The target is an MtnX-like HAD-IB family phosphatase from an Acidobacteriota bacterium.

Target sequence: MNKTHIFTDFDGTITEKDTLVFLATNLGGGPQMVETMGRLIREGNISLRDGIAGEMRSIRATFDTAEKALREQVRIDPGFPAFAAWCREKKFPLTILSAGFHQIIDLFIDQGEYKTTGDWKFEILANEIKPDTTTGWQAIFRDKTPHGHDKAAALRAAKKRGEYVVFIGDGLSDREAAEVADEVFAKHTLAEYCSDRGINCHEYLNFKDILEHLRARF

Starting minibinder: MSERERREIEAADLKIMVYILKVILQDLEEEADDADDDEEREKLERQIDAVEAELEETEDELEAVEEAL

The two are predicted to dock like this:
Amino acid sequence: MNKTHIFTDFDGTITEKDTLVFLATNLGGGPQMVETMGRLIREGNISLRDGIAGEMRSIRATFDTAEKALREQVRIDPGFPAFAAWCREKKFPLTILSAGFHQIIDLFIDQGEYKTTGDWKFEILANEIKPDTTTGWQAIFRDKTPHGHDKAAALRAAKKRGEYVVFIGDGLSDREAAEVADEVFAKHTLAEYCSDRGINCHEYLNFKDILEHLRARF
Amino acid sequence: MSERERREIEAADLKIMVYILKVILQDLEEEADDADDDEEREKLERQIDAVEAELEETEDELEAVEEAL
């Protein structure tokens, strides 16, 4: 390996709560709809792609209303800025991989602050959302897979380039990425999955914890 | 919040869910019509059946809530 590449999920990993669930619950179809979509996904009766699309379509609020609600109720992990700065210092490319949407992520991630510069790469790979107060918000997915965004593909491409791949995540939708990565930082159900499978995995609390672990090695 | 207000919110939420399930169902039906592979088509038909069942249950629930108003 020549270069370490850090990949991280956004919702529930960088943010302290899932932004899509928050919007659907509070400005969309409500908690019963969110529970129903979640159950149908877990049972294999609809794809994650269709569940997210349905949840977003239930939102009739303007983007400005959604932005205000998100900024009032959702915070990023306070350790993330220092983690990103460390990645820049070490020249480790940092990629956010999200099943969510650029427009939502941009509310929390000031790209002027994390901007790709010279020999350091920062990028966000996510879907697009088109707010619509009449017919509901329209999701525009990166691909036609059942997830709408094949996160593991980005990790496979990095490994094909010879990079050492670190993945940071928290949910069962991250299992394929965890199988591909060289090293995983996980919490919640992903941590248990990794342990059961013998995947090289470190259970973590927050980004400060991840940084302390990585700084001791690099 | 009064009992009537609670039921009105529930009905509004159920109406949204009915709409969303119908959108999902329409998309699945279009995918099934376009499927070239029998295995893919059979999977989509099972998904259609599941969503239809959920839609019917949601519509029944909405009717019951509206009759109580």

All structures and binding effects here are computed predictions, not measurements.

The first mutant puts tryptophan in place of the binder's Asp13, threonine for Ile16, isoleucine for Ala50 and histidine for Glu61. On the target, Asp13 grazes Gly29, Ile16 rests against Gly29 and Ser58, Ala50 meets Asn45, and Glu61 hydrogen-bonds to Gln32. With these mutations, the binder is predicted to bind far less tightly than the starting design, our baseline. Trp13 reaches target Gln32, but His61 loses the hydrogen bond and Thr16 keeps only Ser58. Those losses may contribute, though no mutation can be singled out.

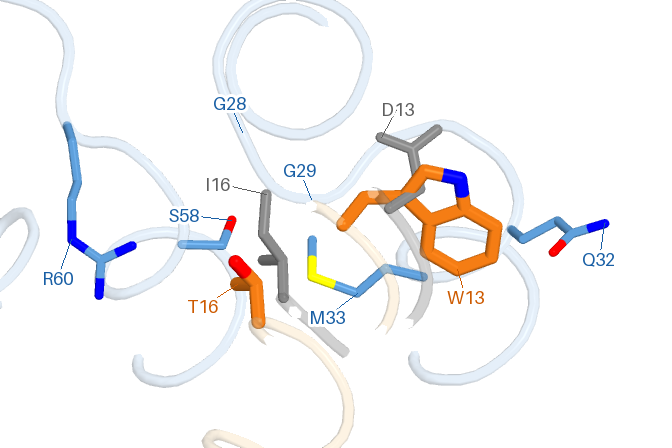
Threonine for Ile16 and tryptophan for Asp13 near target Gly29, Gln32 and Ser58, with old side chains gray, new ones orange and target residues blue. These views use one predicted model apiece and draw its polar contacts as dashes; the description keeps to bonds found in a majority of the models.

Next come isoleucine in place of Asp13, valine for Leu21, leucine for Glu54 and alanine for Glu61. Leu21 touches target Met37, while Glu54 lies against target Thr36 and forms a salt bridge with Arg39. Edited this way, the binder is expected to bind far less strongly. No reliable pose emerges; removing the polar links to target Arg39 and Gln32 is one possible cause.

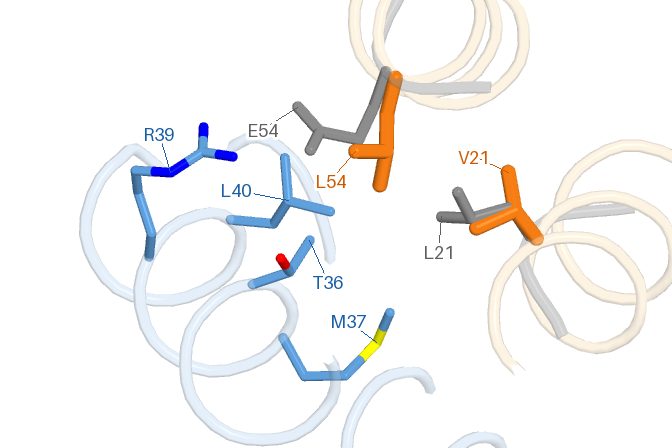
Leucine for Glu54 and valine for Leu21, overlaid on the baseline pose beside target Thr36, Met37 and Arg39.

Another mutant has threonine in place of Tyr19, asparagine for Gln47, tyrosine for Ala50 and histidine for Glu61. Tyr19 leans on target Arg57 and hydrogen-bonds to the Thr135 backbone; Gln47 and Ala50 both meet target Asn45. As far as predicted binding goes, the combination is highly detrimental. The binder cannot be placed with confidence, so the cause stays open.

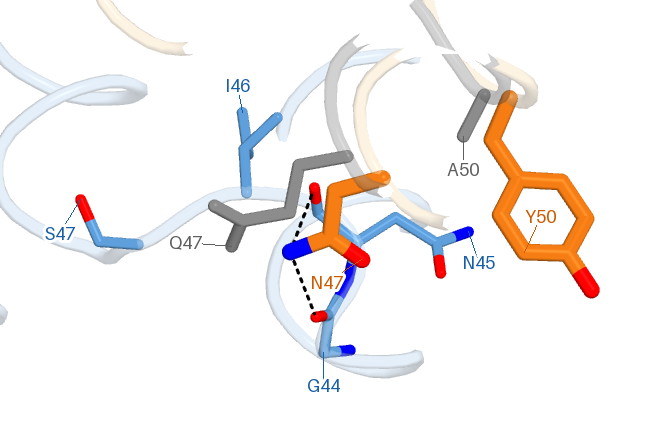
Asparagine for Gln47 and tyrosine for Ala50, near target Gly44, Asn45 and Ile46.

Now take methionine in place of Ile20, which nestles against target Gly54, Arg57 and Ser58. This mutant shows a large loss in computed affinity. Met20 keeps those neighbours, but binder Tyr19 loses its hydrogen bond and binder Asp27 approaches the like-charged target Asp50. Perhaps the longer, unbranched side chain seats the helix differently.

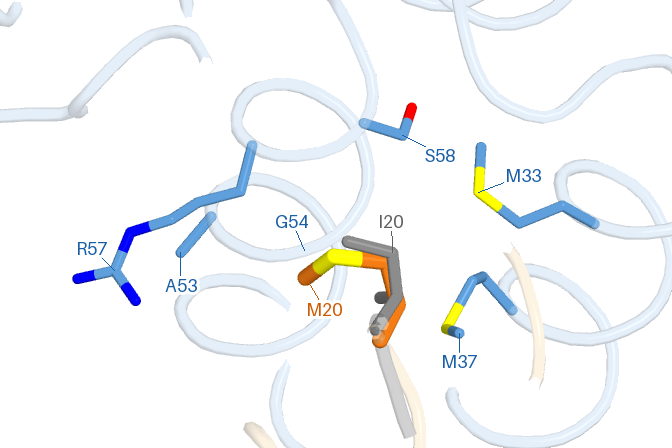
Methionine for Ile20, among target Gly54, Arg57 and Ser58.

Glycine in place of Glu54 removes the side chain that meets target Thr36 and Arg39. The predicted direction for binding is sharply downward, with no dependable pose. Lost contacts and a more flexible helix could both matter in this baseline.

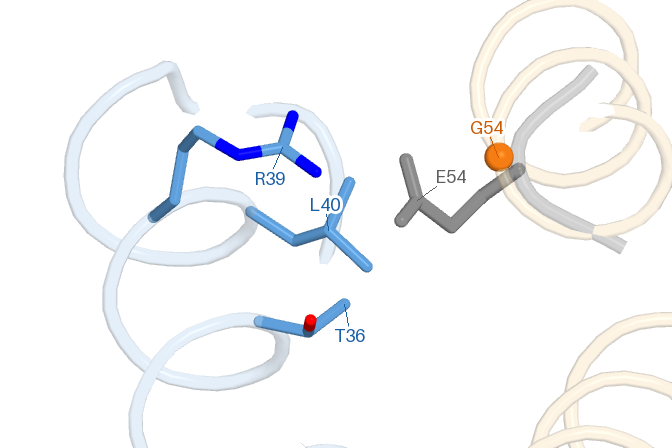
Glycine for Glu54, beside target Thr36, Arg39 and Leu40.

The next mutant combines glycine in place of Asp13, methionine for Leu14, valine for Ile16 and methionine for Ile20. Leu14 only brushes target Gln32; the others face the target around Gly29 and Ser58. With this set, the modelled binder holds on far less tightly. Val16 scarcely reaches target Ser58 and Met20 retains only Gly54, suggesting a looser fit along the first helix.

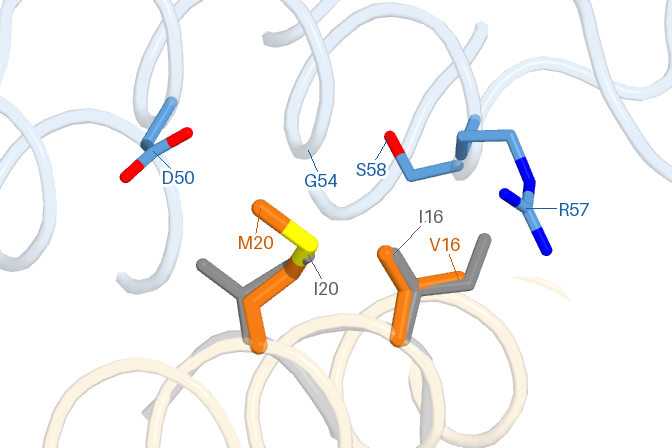
Methionine for Ile20 and valine for Ile16 near target Gly54, Arg57 and Ser58, with the old binder overlaid on the new pose.

Consider alanine in place of Met17, which lies across target Gln32, Met33 and Thr36. If the binder is trimmed like this, it is predicted to bind much less strongly. Ala17 makes no lasting contact, and new packing by binder Ile20 and Ile24 apparently cannot compensate in this background.

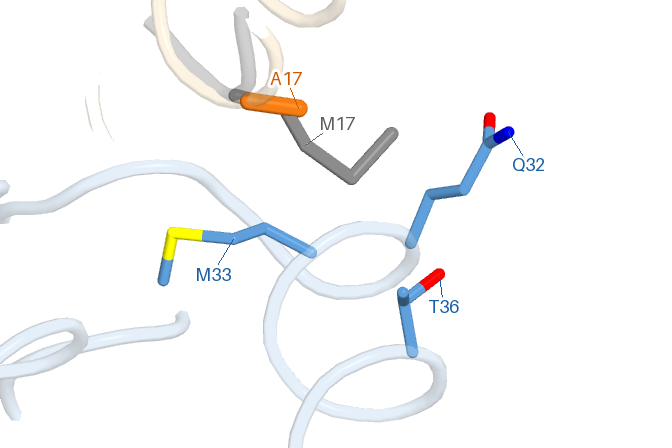
Alanine for Met17, facing target Gln32, Met33 and Thr36.

Glutamine in place of Asp13 changes a residue that just skims target Gly29. For predicted binding, the mutation is beneficial, and it joins the baseline. Gln13 settles against Gly29, probably because a longer, uncharged side chain suits this glycine-rich loop and its exposed backbone.

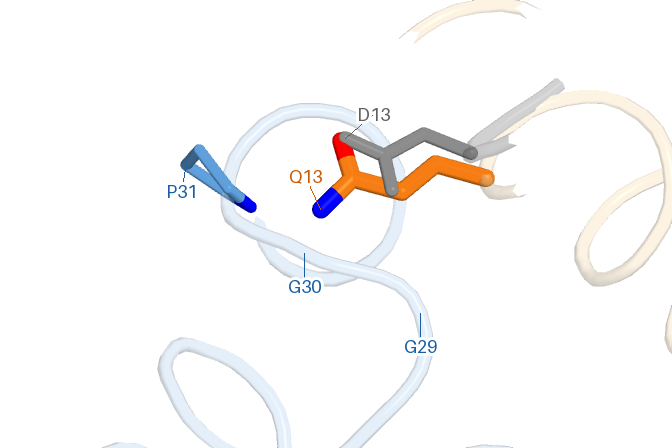
Glutamine for Asp13, by target Gly29, Gly30 and Pro31.

On this new baseline, methionine is again put in place of Ile20, at target Gly54, Arg57 and Ser58. The result is a large loss in predicted affinity. This time Met20 gives up Ser58, again suggesting that shape matters here beyond hydrophobicity.

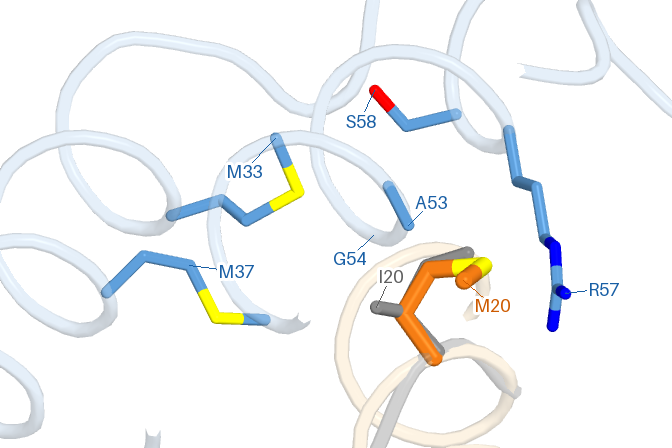
Methionine for Ile20, with target Met33, Met37, Gly54, Arg57 and Ser58.

Proline in place of Glu61 replaces a hydrogen-bond partner of target Gln32. Computed binding moves downward. Pro61 has no stable contact, and binder Gln13 slips off target Gly29. The missing bond may be responsible, possibly along with helix strain.

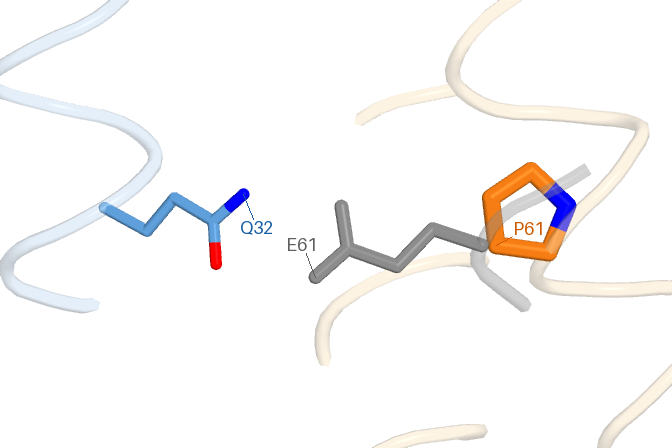
Proline for Glu61, near target Gln32.

Then come valine in place of Leu14, phenylalanine for Leu21, arginine for Glu54 and leucine for Glu61, all facing the target helix from Gln32 to Arg39. With these, the binder is predicted to bind far less tightly. It adopts another pose, in which Val14 meets target Arg57, Arg54 bonds to the target's Ser58 backbone, Leu61 touches target Thr135 and Phe21 has no consistent partner. Repulsion between Arg54 and target Arg39 might disfavor the original pose, but that is not isolated.

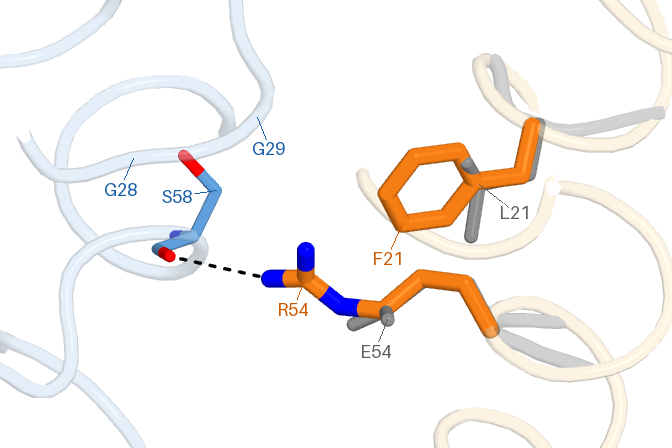
Arginine for Glu54 and phenylalanine for Leu21, with target Gly28, Gly29 and Ser58 and the old binder overlaid on the new pose.

Methionine in place of Ile24 alters a contact with target Met37 and Ile46. So edited, the binder is expected to bind about as strongly, and Ile24 stays. Met24 reaches both residues, so this hydrophobic patch seems to accept either shape.

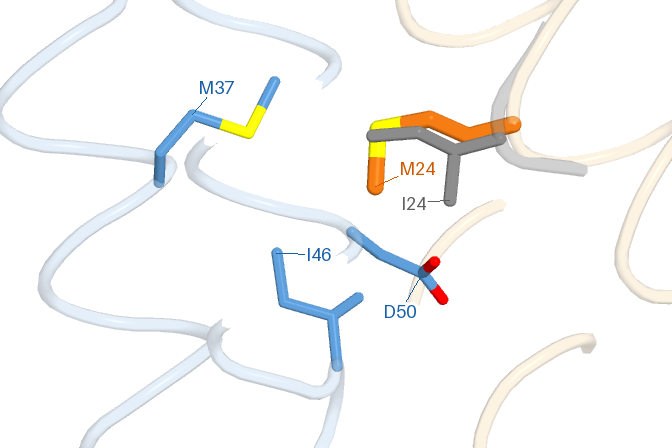
Methionine for Ile24, beside target Met37, Ile46 and Asp50.

Serine in place of Asp37 changes a binder loop residue with no persistent target contact. As far as modelled binding goes, this is essentially neutral, and it is not kept. Ser37 also stays clear of the target, which likely explains the result.

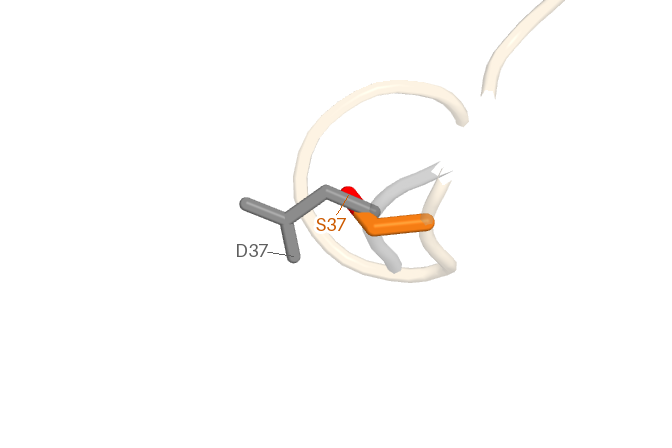
Serine for Asp37, with no target residue near enough to draw.

The following mutant has leucine in place of Ile16, alanine for Met17, glutamate for Val23 and serine for Glu61. On the target, Ile16 touches Gly29 and Ser58, Met17 covers Gln32, Met33 and Thr36, Val23 hardly reaches Arg57, and Glu61 bonds to Gln32. The mutant shows a gain in predicted affinity, and all four mutations enter the baseline.

Glu23 forms a salt bridge with target Arg57, Leu16 lies against target Arg60, Ala17 touches target Met33, and Ser61 preserves the bond to Gln32. Binder Gln13 gains a hydrogen bond to the target's Thr25 backbone, while Leu14 and Leu21 settle onto target Gln32 and Thr36. The charge pair is an attractive explanation, but is never tested alone. Since Ala17 by itself was very costly, its effect seems to depend on its neighbours.

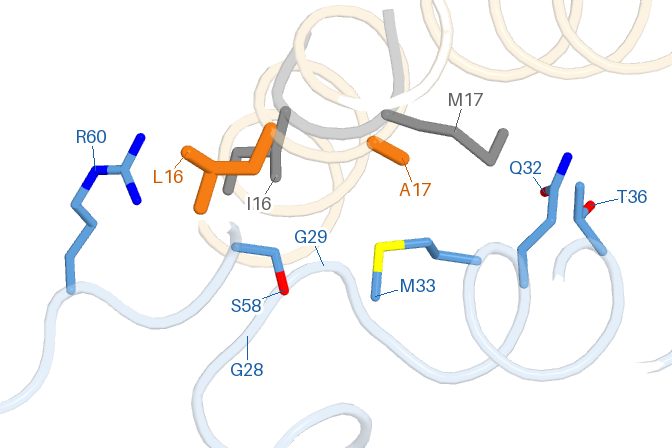
Leucine for Ile16 and alanine for Met17, near target Gly29, Met33, Ser58 and Arg60.

Methionine in place of Gln13 swaps out an amide that now hydrogen-bonds to the backbone of target Thr25 and Gly28. Predicted binding shows no real movement, and Gln13 stays. Met13 lies along target Asn26, Gly29 and Gly30, so packing may make up for the lost bonds.

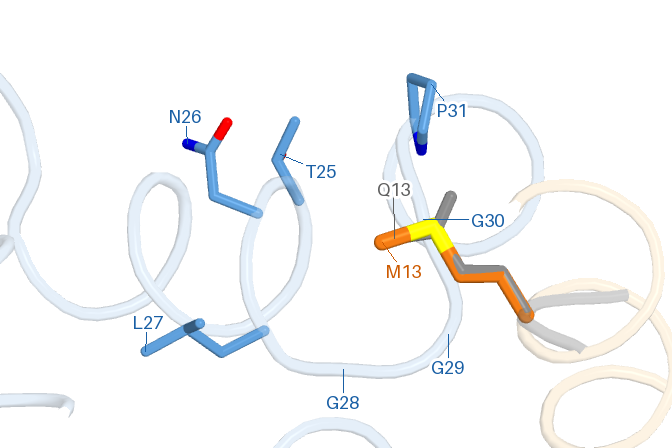
Methionine for Gln13, along target Thr25 through Pro31.

Next is proline in place of Glu54, which here bonds to target Thr36, touches Leu40 and pairs with Arg39. With proline, the binder is predicted to bind about as tightly, and the baseline is unchanged. Pro54 keeps only packing against Thr36, and binder Leu14 and Leu21 lose contacts too. The contacts do not explain this tolerance, but the salt bridge appears dispensable in this background.

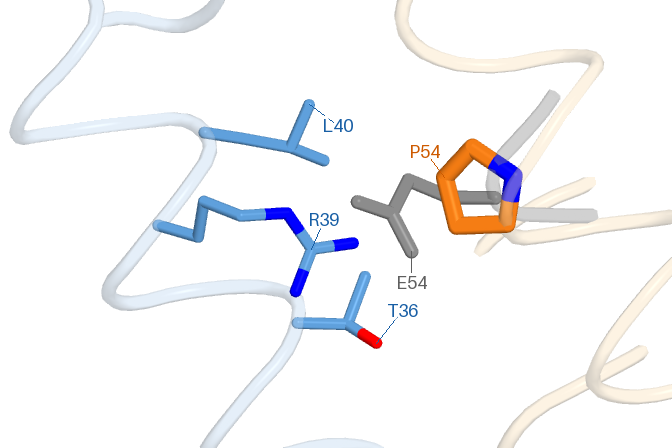
Proline for Glu54, beside target Thr36, Arg39 and Leu40.

Lysine in place of Ala17 lengthens a side chain resting on target Met33. Edited this way, the binder is expected to bind less strongly. Lys17 keeps Met33 and adds a hydrogen bond to target Thr36, but binder Gln13 loses target Thr25 and Gly30, and Leu14 loses target Gln32. A long, charged residue may disturb the fit this baseline has adopted.

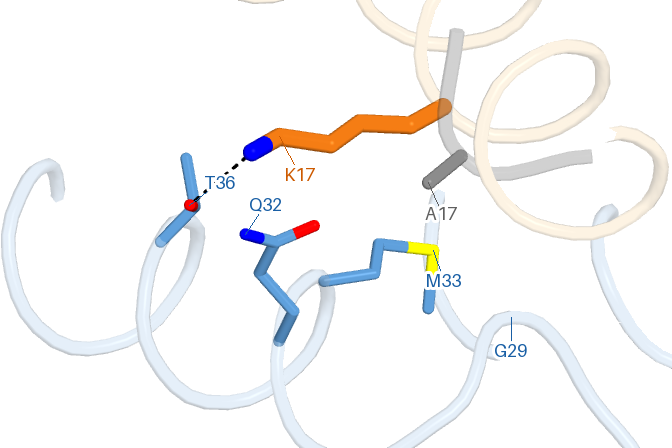
Lysine for Ala17, facing target Gln32, Met33 and Thr36.

Leucine in place of Ile20 moves a branch point in the side chain lying against target Gly54, Arg57 and Ser58. This mutant shows a large loss in computed affinity. Leu20 retains only Arg57, and binder Gln13 and Gln47 lose backbone bonds to target Thr25 and Asn45, though Gln47 picks up Gly44. Branching close to the backbone seems to be what fits here.

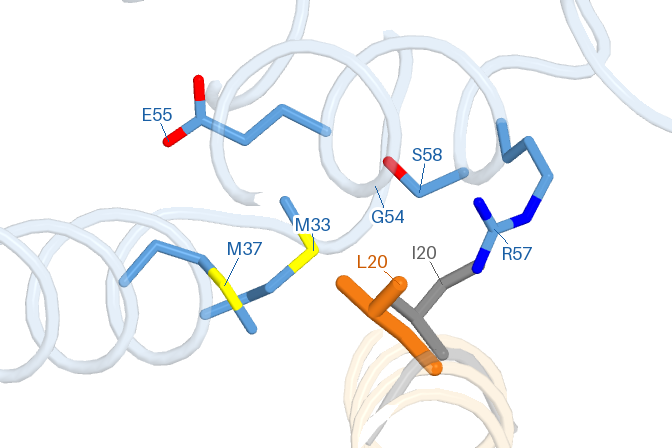
Leucine for Ile20, among target Gly54, Arg57 and Ser58.

The best design carries Gln13, Leu16, Ala17, Glu23 and Ser61. Its interface is confidently modelled, and it is predicted to bind far better than the start.

Final sequence: MSERERREIEAAQLKLAVYILKEILQDLEEEADDADDDEEREKLERQIDAVEAELEETEDSLEAVEEAL

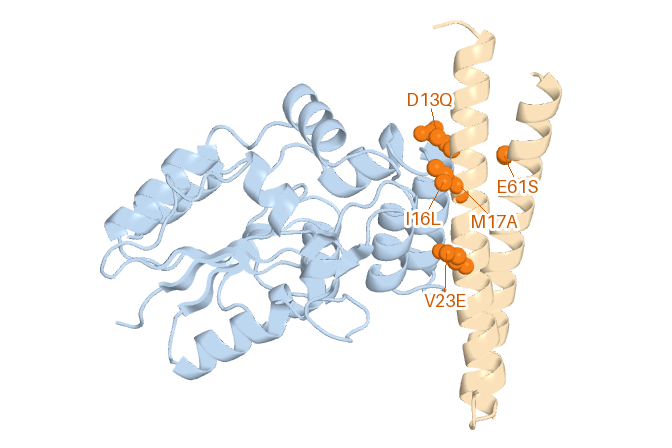
The final complex, with the target pale blue, the binder pale orange and side chains that differ from the start as orange spheres.

For this target, the predictions most clearly favor isoleucine at binder position 20, against target Gly54, Arg57 and Ser58; methionine and leucine both cost heavily. At position 13 they favor a longer, neutral side chain, glutamine or methionine, along the target's glycine-rich loop. Position 24 accepts isoleucine or methionine against target Met37. Leu16, Ala17, Glu23 and Ser61 are favored as a set, supplying packing against target Arg60 and Met33, a negative charge for Arg57 and a hydrogen bond to Gln32.

On the binder's second helix, the favored design keeps Gln47 and Ala50 at target Asn45, Val51 at target Leu40, and Glu54 at target Thr36 and Arg39, although proline is tolerated at 54 in the final background. The predictions argue against glycine at 54, proline at 61, lysine at 17, and shortening Met17 without the accompanying mutations, with each warning resting on the baseline in which it was tried.